The starting design was a 123-residue nanobody set against a polymerase beta nucleotidyltransferase domain-containing protein from Anaerolineae. All the structures and outcomes described here were predicted by computation, and none was measured.

The target sequence: MSIDIKAAKKSFVARQQKRFEQQETIRIAVLDKVRKAIPAIVARYADVEAVYLFGSILRPGAFTYDSDIDVAVEKISAEEYFRLWQDLETALPDWAIDLRDLPPDTNFTRQIYRTGEKIYGG

The starting nanobody: QVQLVESGGGLAQAGGSLRLSCAASGRTSSSAAMAWFRQPPGKEREFVAAGRRNSSYAYYADSVKGRFTISRDNAKNTVYLQMNSLKPEDTAVYYCAAEARSPFESAEGYDYWGQGTQVTVSS

Modelled complex:
Amino acid sequence: MSIDIKAAKKSFVARQQKRFEQQETIRIAVLDKVRKAIPAIVARYADVEAVYLFGSILRPGAFTYDSDIDVAVEKISAEEYFRLWQDLETALPDWAIDLRDLPPDTNFTRQIYRTGEKIYGG
Amino acid sequence: QVQLVESGGGLAQAGGSLRLSCAASGRTSSSAAMAWFRQPPGKEREFVAAGRRNSSYAYYADSVKGRFTISRDNAKNTVYLQMNSLKPEDTAVYYCAAEARSPFESAEGYDYWGQGTQVTVSS
């Protein structure tokens, strides 16, 4: 008994494409949601200068159901940081929020400025 | 699953210092909060301090601000609580908690707990 190798390869490729498309549907929907929800929440925080998305949510095929939503915030006090994180978790209860501060003159902050998507601020 | 093991408790004099450790094993989220709680004799468990792996910020209960410091060694997957200027009122079982969703100050918000370590401060 022999296996039709061409049919098996075609079936495998089709399943991989369907999985990619399903993951992309989730990523795009979550991205659209956070682009609206996060700025509305952050607007209540007077000292925040900017907010960026980064990480897998910005990359096609990289965001899965188990992914964090990666958010960076520029200029926030320690007390307000924990309050903002709490507000974001409450507003987005299906997702873990990786809230990062942006300390000046760090490689991380430069990377966020270069590759992140600014969703709040001037 | 995450397992948390506290250590470093014991007897201290008022004005003294102790350092608690909380070693985590298993899979921990880089985005989740880790916190210290305590349960004084005859009282409910109360919040002490919280921190997150990817932020240098820490949040403290008013009763411990300026005296206690939370810190983290990510390489060892360990959280510390440095307790200085100890008072008899700091006597409690201290618990480490991990993997908070909101609210971070409430015990109900944490998925994982250690067994606790006793701290006793004599006058």

Numbering runs sequentially along each chain and follows no antibody scheme. The nanobody sat across a target helix bearing Tyr81, Phe82 and Trp85 and a neighbouring strand running from Ile97 to Asp101. CDR2 made most of the contacts: Arg52 lay against all three aromatic rings, Tyr57 and Tyr59 covered the start of the helix, and Asn54 and Ser55 hydrogen-bonded to the strand. Ser31 and Ala33 of CDR1 and Arg101, Ser102 and Phe104 of CDR3 completed the footprint.

The first variant, S102A in CDR3, kept about the predicted binding strength of the starting design. Serine had rested against the target's Gln86, and alanine did the same, so that contact seemed not to need the hydroxyl. The starting sequence remained the working design.

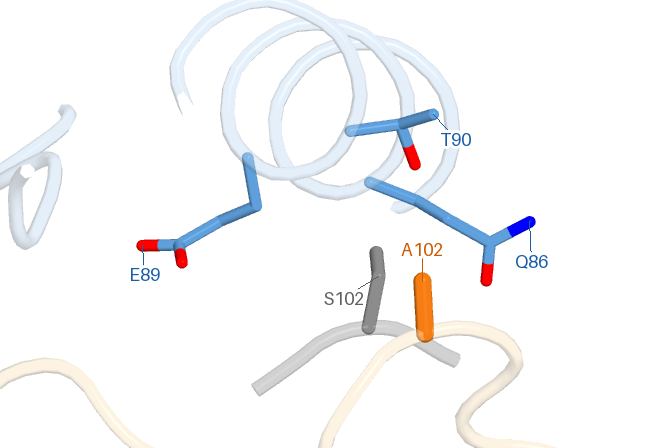
The S102A swap beside target Gln86, Glu89 and Thr90, with the old side chain gray, the new one orange and target residues blue. Only one of the repeated predictions is pictured each time, with dashes for its possible hydrogen bonds; the discussion ignores those that don't recur across predictions.

The Y57I variant, in CDR2, was predicted to bind about as tightly as the working design and was not kept. Isoleucine held on to target Ala78, Tyr81 and Asp101 but gave up the tyrosine's packing against Ile76 and Ser77 and its hydrogen bond to the Ile76 backbone. Binder Phe104 also came away from target Trp85. The tyrosine's extra reach appeared dispensable.

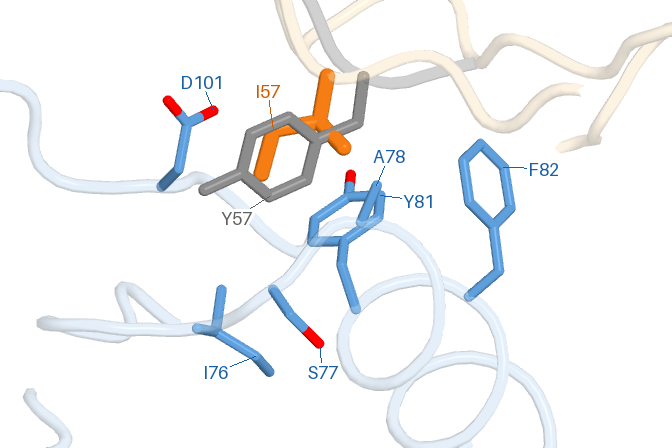
The Y57I swap with target Ile76, Ser77, Ala78, Tyr81 and Asp101.

Taken on its own, A33L in CDR1 appeared neutral for modelled binding. Alanine had sat against target Trp85, whereas leucine met Phe82, and binder Arg52 lost its hydrogen bond to the backbone of target Leu99. One aromatic contact may simply have replaced another, and alanine stayed.

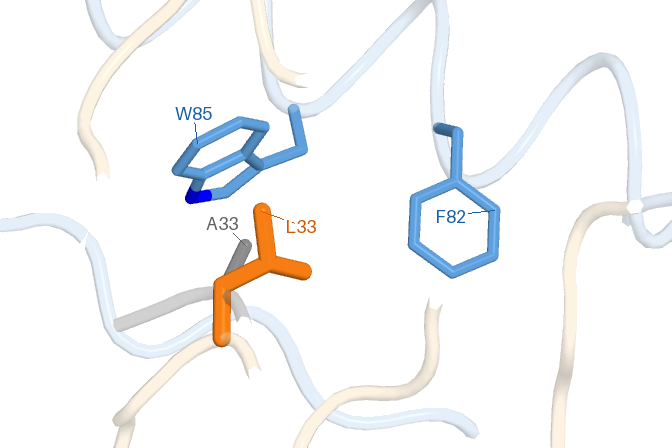
The A33L swap with target Phe82 and Trp85.

With A100G in CDR3, predicted binding came out stronger, and this variant became the working design. Alanine and glycine both only grazed target Trp85, so the contacts did not explain the gain. Glycine allows backbone angles that other residues resist, and it may have let the loop settle more comfortably.

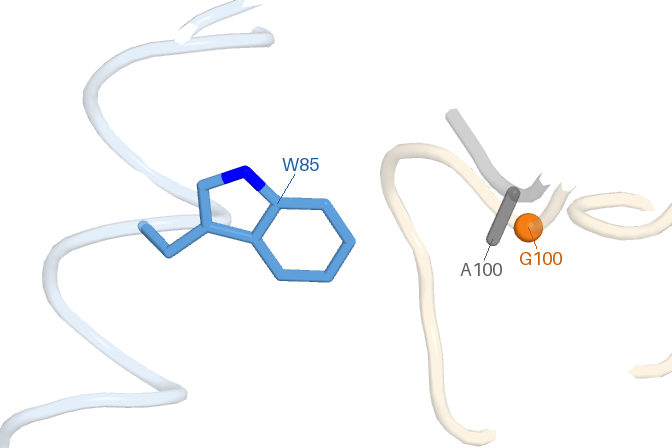
The A100G swap with target Trp85.

The Y59M variant, in CDR2, lost predicted binding strength against the working design and was dropped. Tyrosine had lain against Glu79 and Phe82 on the target helix. The methionine variant could not be placed reliably, leaving no new contacts to interpret, but a flat ring plausibly suited Phe82 better than a flexible chain did.

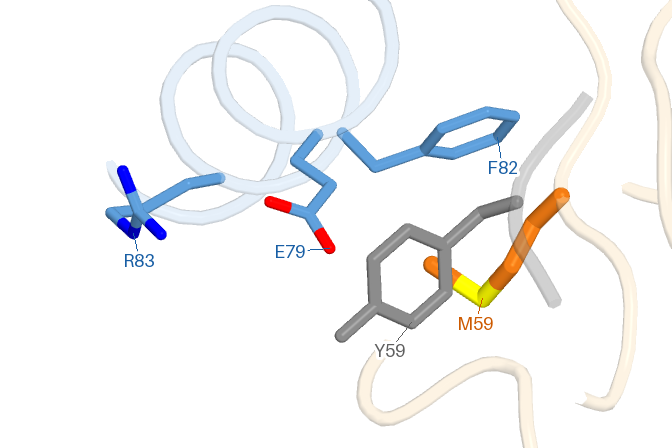
The Y59M swap with target Glu79, Phe82 and Arg83.

The Y57L variant was predicted to bind more tightly than the working design and was carried forward. Leucine retained target Ala78, Tyr81 and Asp101 while letting go of Ile76 and Ser77, backbone hydrogen bond included. Isoleucine had touched the same residues without benefit, so those contacts alone could not account for the difference. Leucine branches farther from the backbone and perhaps fitted better, although it was also tested with Gly100 already in the binder.

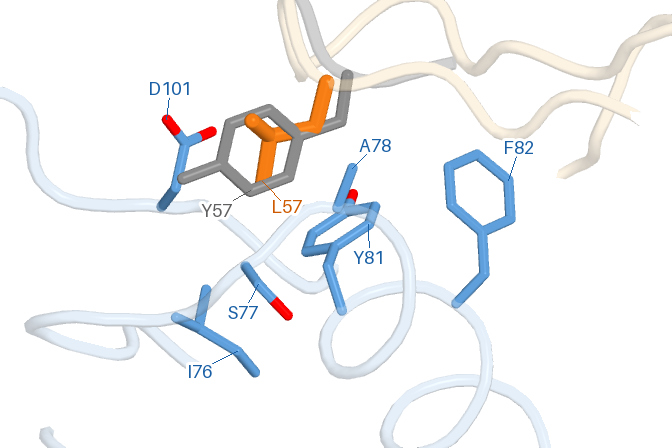
The Y57L swap with target Ile76, Ser77, Ala78, Tyr81 and Asp101.

On its own, R52K in CDR2 appeared to favor binding in the prediction, and it joined the working design. Like arginine, lysine hydrogen-bonded to target Tyr81 and lay against Tyr81, Phe82 and Trp85. Arginine's bonds to the backbone of target Ile97 and Leu99 disappeared, as did one from the backbone of binder Ser102 to target Glu89. Those losses offered no explanation for a gain. Possibly the slimmer cation sat more easily among the rings, whose faces attract positive charge.

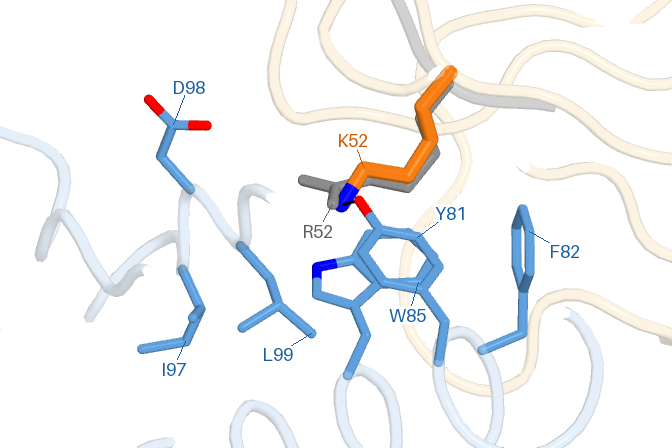
The R52K swap with target Tyr81, Phe82, Trp85, Ile97 and Leu99.

With S102A, tried again on this newer background, computed binding came out about equal to that of the working design. By now the serine also hydrogen-bonded to target Thr90, and alanine lost that bond while staying against Gln86. The bond was apparently worth little, as is common where water can substitute. Serine was retained.

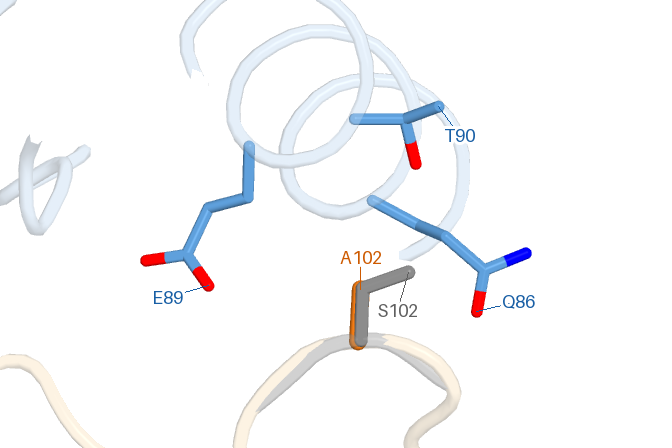
The S102A swap with target Gln86, Glu89 and Thr90.

The G100R variant lost a great deal of predicted binding strength and was discarded. Where glycine had hardly reached target Trp85, arginine packed against it and formed a salt bridge with Glu89, and binder Pro103 picked up target Gln86. However, binder Arg101 lost its own salt bridge to Glu89. The new arginine may have displaced its neighbour and strained the loop, at a cost the added contacts could not repay.

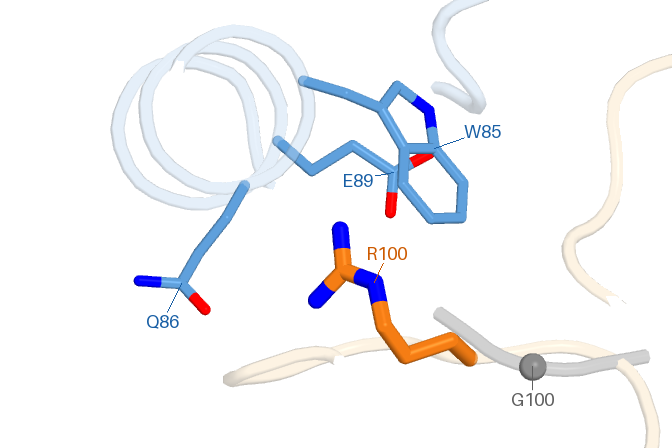
The G100R swap with target Trp85, Gln86 and Glu89.

The S56N variant, in CDR2, was expected to bind about as tightly as the working design and was not adopted. Both serine and asparagine merely brushed target Asp101, so the longer polar side chain found no new partner.

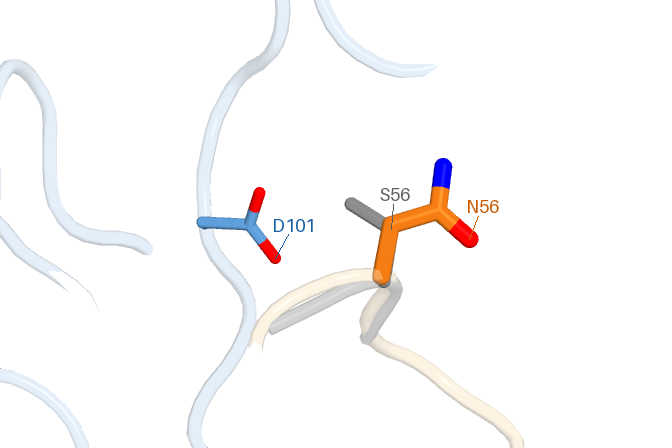
The S56N swap with target Asp101.

By itself, S56G also appeared neutral for predicted binding. Glycine had the same marginal contact with target Asp101. Since neither enlarging nor removing the side chain mattered, it probably contributed little to the interface, and serine stayed.

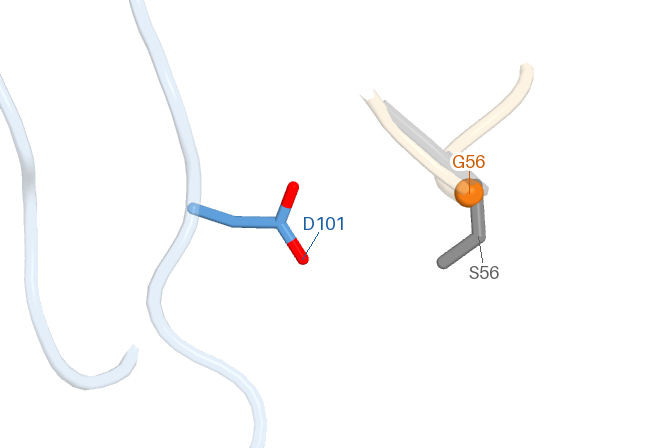
The S56G swap with target Asp101.

With A33D, modelled binding came out far weaker than for the working design, which kept its alanine. Aspartate all but lost the packing against target Trp85. Binder Ala50 gained a contact with target Phe82, but links broke in every CDR: the hydrogen bonds from Ser31 to target Asp68 and from Lys52 to target Tyr81, and the salt bridge from Arg101 to target Glu89. Because leucine had been tolerated earlier, the likely trouble was charge beside the aromatic patch more than size.

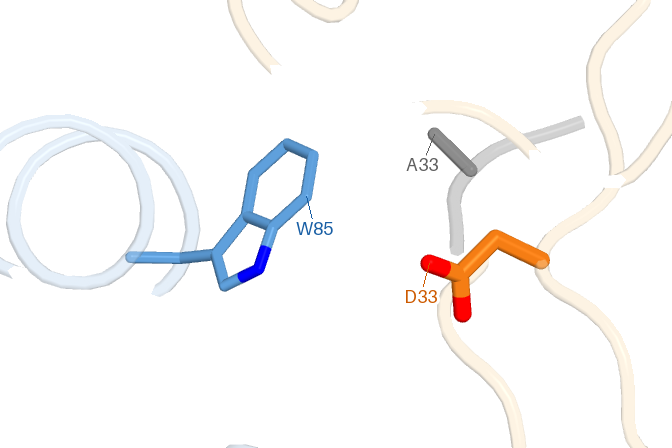
The A33D swap with target Trp85.

The A58K variant, in CDR2, roughly matched the predicted strength of the working design and was left aside. Lysine, like alanine, only skimmed target Ala78 and Phe82, suggesting that this side chain pointed largely away from the interface.

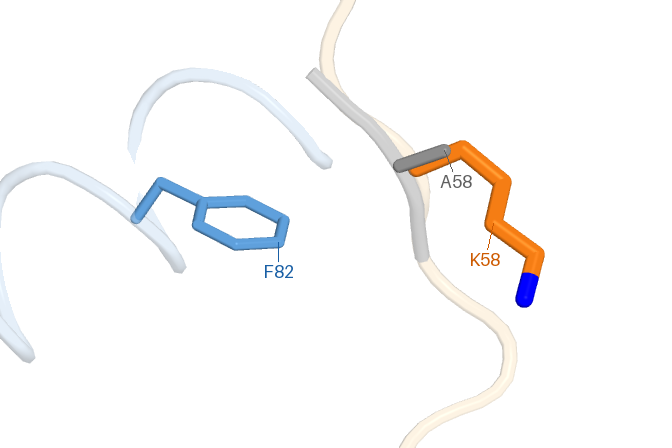
The A58K swap with target Phe82.

The R101P variant, in CDR3, was predicted to bind far less tightly and was rejected. Arginine had formed the salt bridge to target Glu89 and leaned on Ala96, whereas proline made only glancing contact with Trp85 and Glu89. Binder Phe104 shifted from target Gln86 to Arg83, and binder Ser31 and Lys52 lost their hydrogen bonds to target Asp68 and Tyr81. Both the missing charge and proline's rigid backbone could have contributed, and this swap did not separate them.

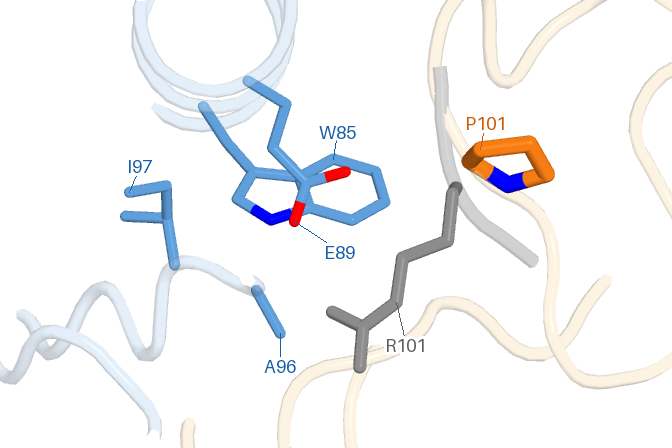
The R101P swap with target Trp85, Glu89, Ala96 and Ile97.

Taken alone, S55N in CDR2 appeared to leave computed binding about unchanged. Asparagine still rested on target Tyr81 but hydrogen-bonded to it in place of Asp101, and binder Lys65 gained a salt bridge with target Glu79. This looked like an even exchange of polar contacts, and serine remained.

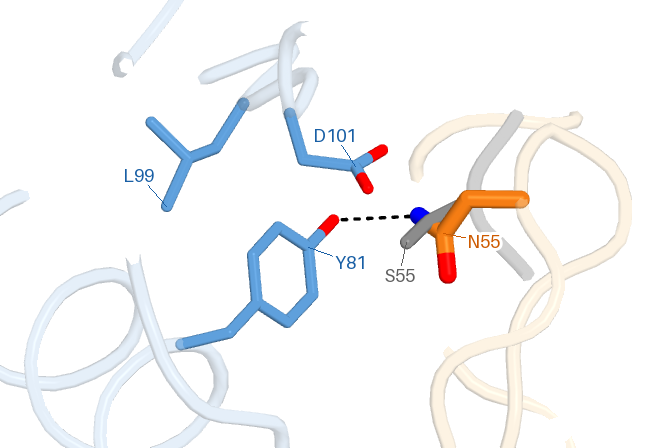
The S55N swap with target Tyr81, Leu99 and Asp101.

With K52E, predicted binding came out far weaker than for the working design, so lysine stayed. Lysine had hydrogen-bonded to target Tyr81 and touched all three rings, but the glutamate variant gave no trustworthy binding geometry. A shorter, negative side chain presumably suited neither the aromatic faces nor the nearby acidic residues of the target strand.

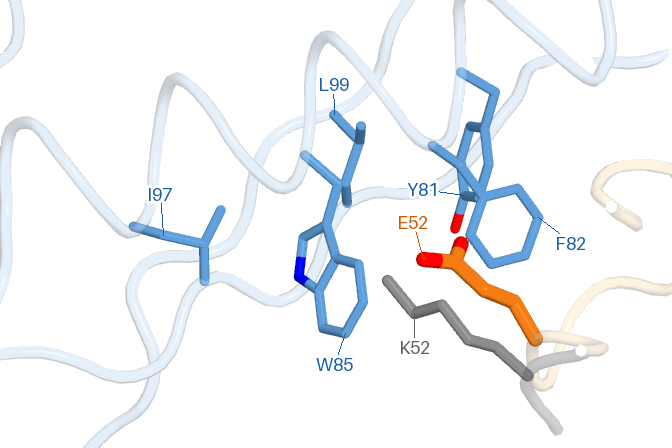
The K52E swap laid onto the earlier design's pose, with target Tyr81, Phe82, Trp85, Ile97 and Leu99.

The best design overall carried A100G, Y57L and R52K. It was predicted to bind far better than the starting nanobody, and its interface was modelled with confidence.

Its sequence: QVQLVESGGGLAQAGGSLRLSCAASGRTSSSAAMAWFRQPPGKEREFVAAGKRNSSLAYYADSVKGRFTISRDNAKNTVYLQMNSLKPEDTAVYYCAAEGRSPFESAEGYDYWGQGTQVTVSS

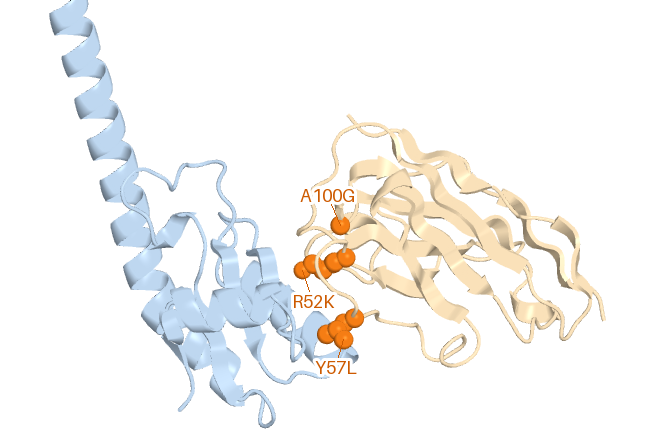
The whole final complex, with the target pale blue, the binder pale orange and the side chains that differ from the start as orange spheres.

The predictions favored a binder built around the target's Tyr81, Phe82 and Trp85. At the centre, binder position 52 did best with a long positive side chain, lysine ahead of arginine. Around it, the preference was for leucine at 57, tyrosine over methionine at 59, and a nonpolar residue at 33. In CDR3, the favored arrangement was glycine at 100 followed by an arginine paired with target Glu89, with Phe104 against target Phe82 and Gln86. Binder Ser31 and Asn54 added hydrogen bonds to target Asp68 and Asp98 respectively, although they, like Phe104, were never varied.

Binder positions 55, 56, 58 and 102 tolerated the swaps tried without gaining from them. What the predictions argued against most strongly was negative charge at 33 or 52, a bulky arginine at 100, and proline in place of the arginine at 101.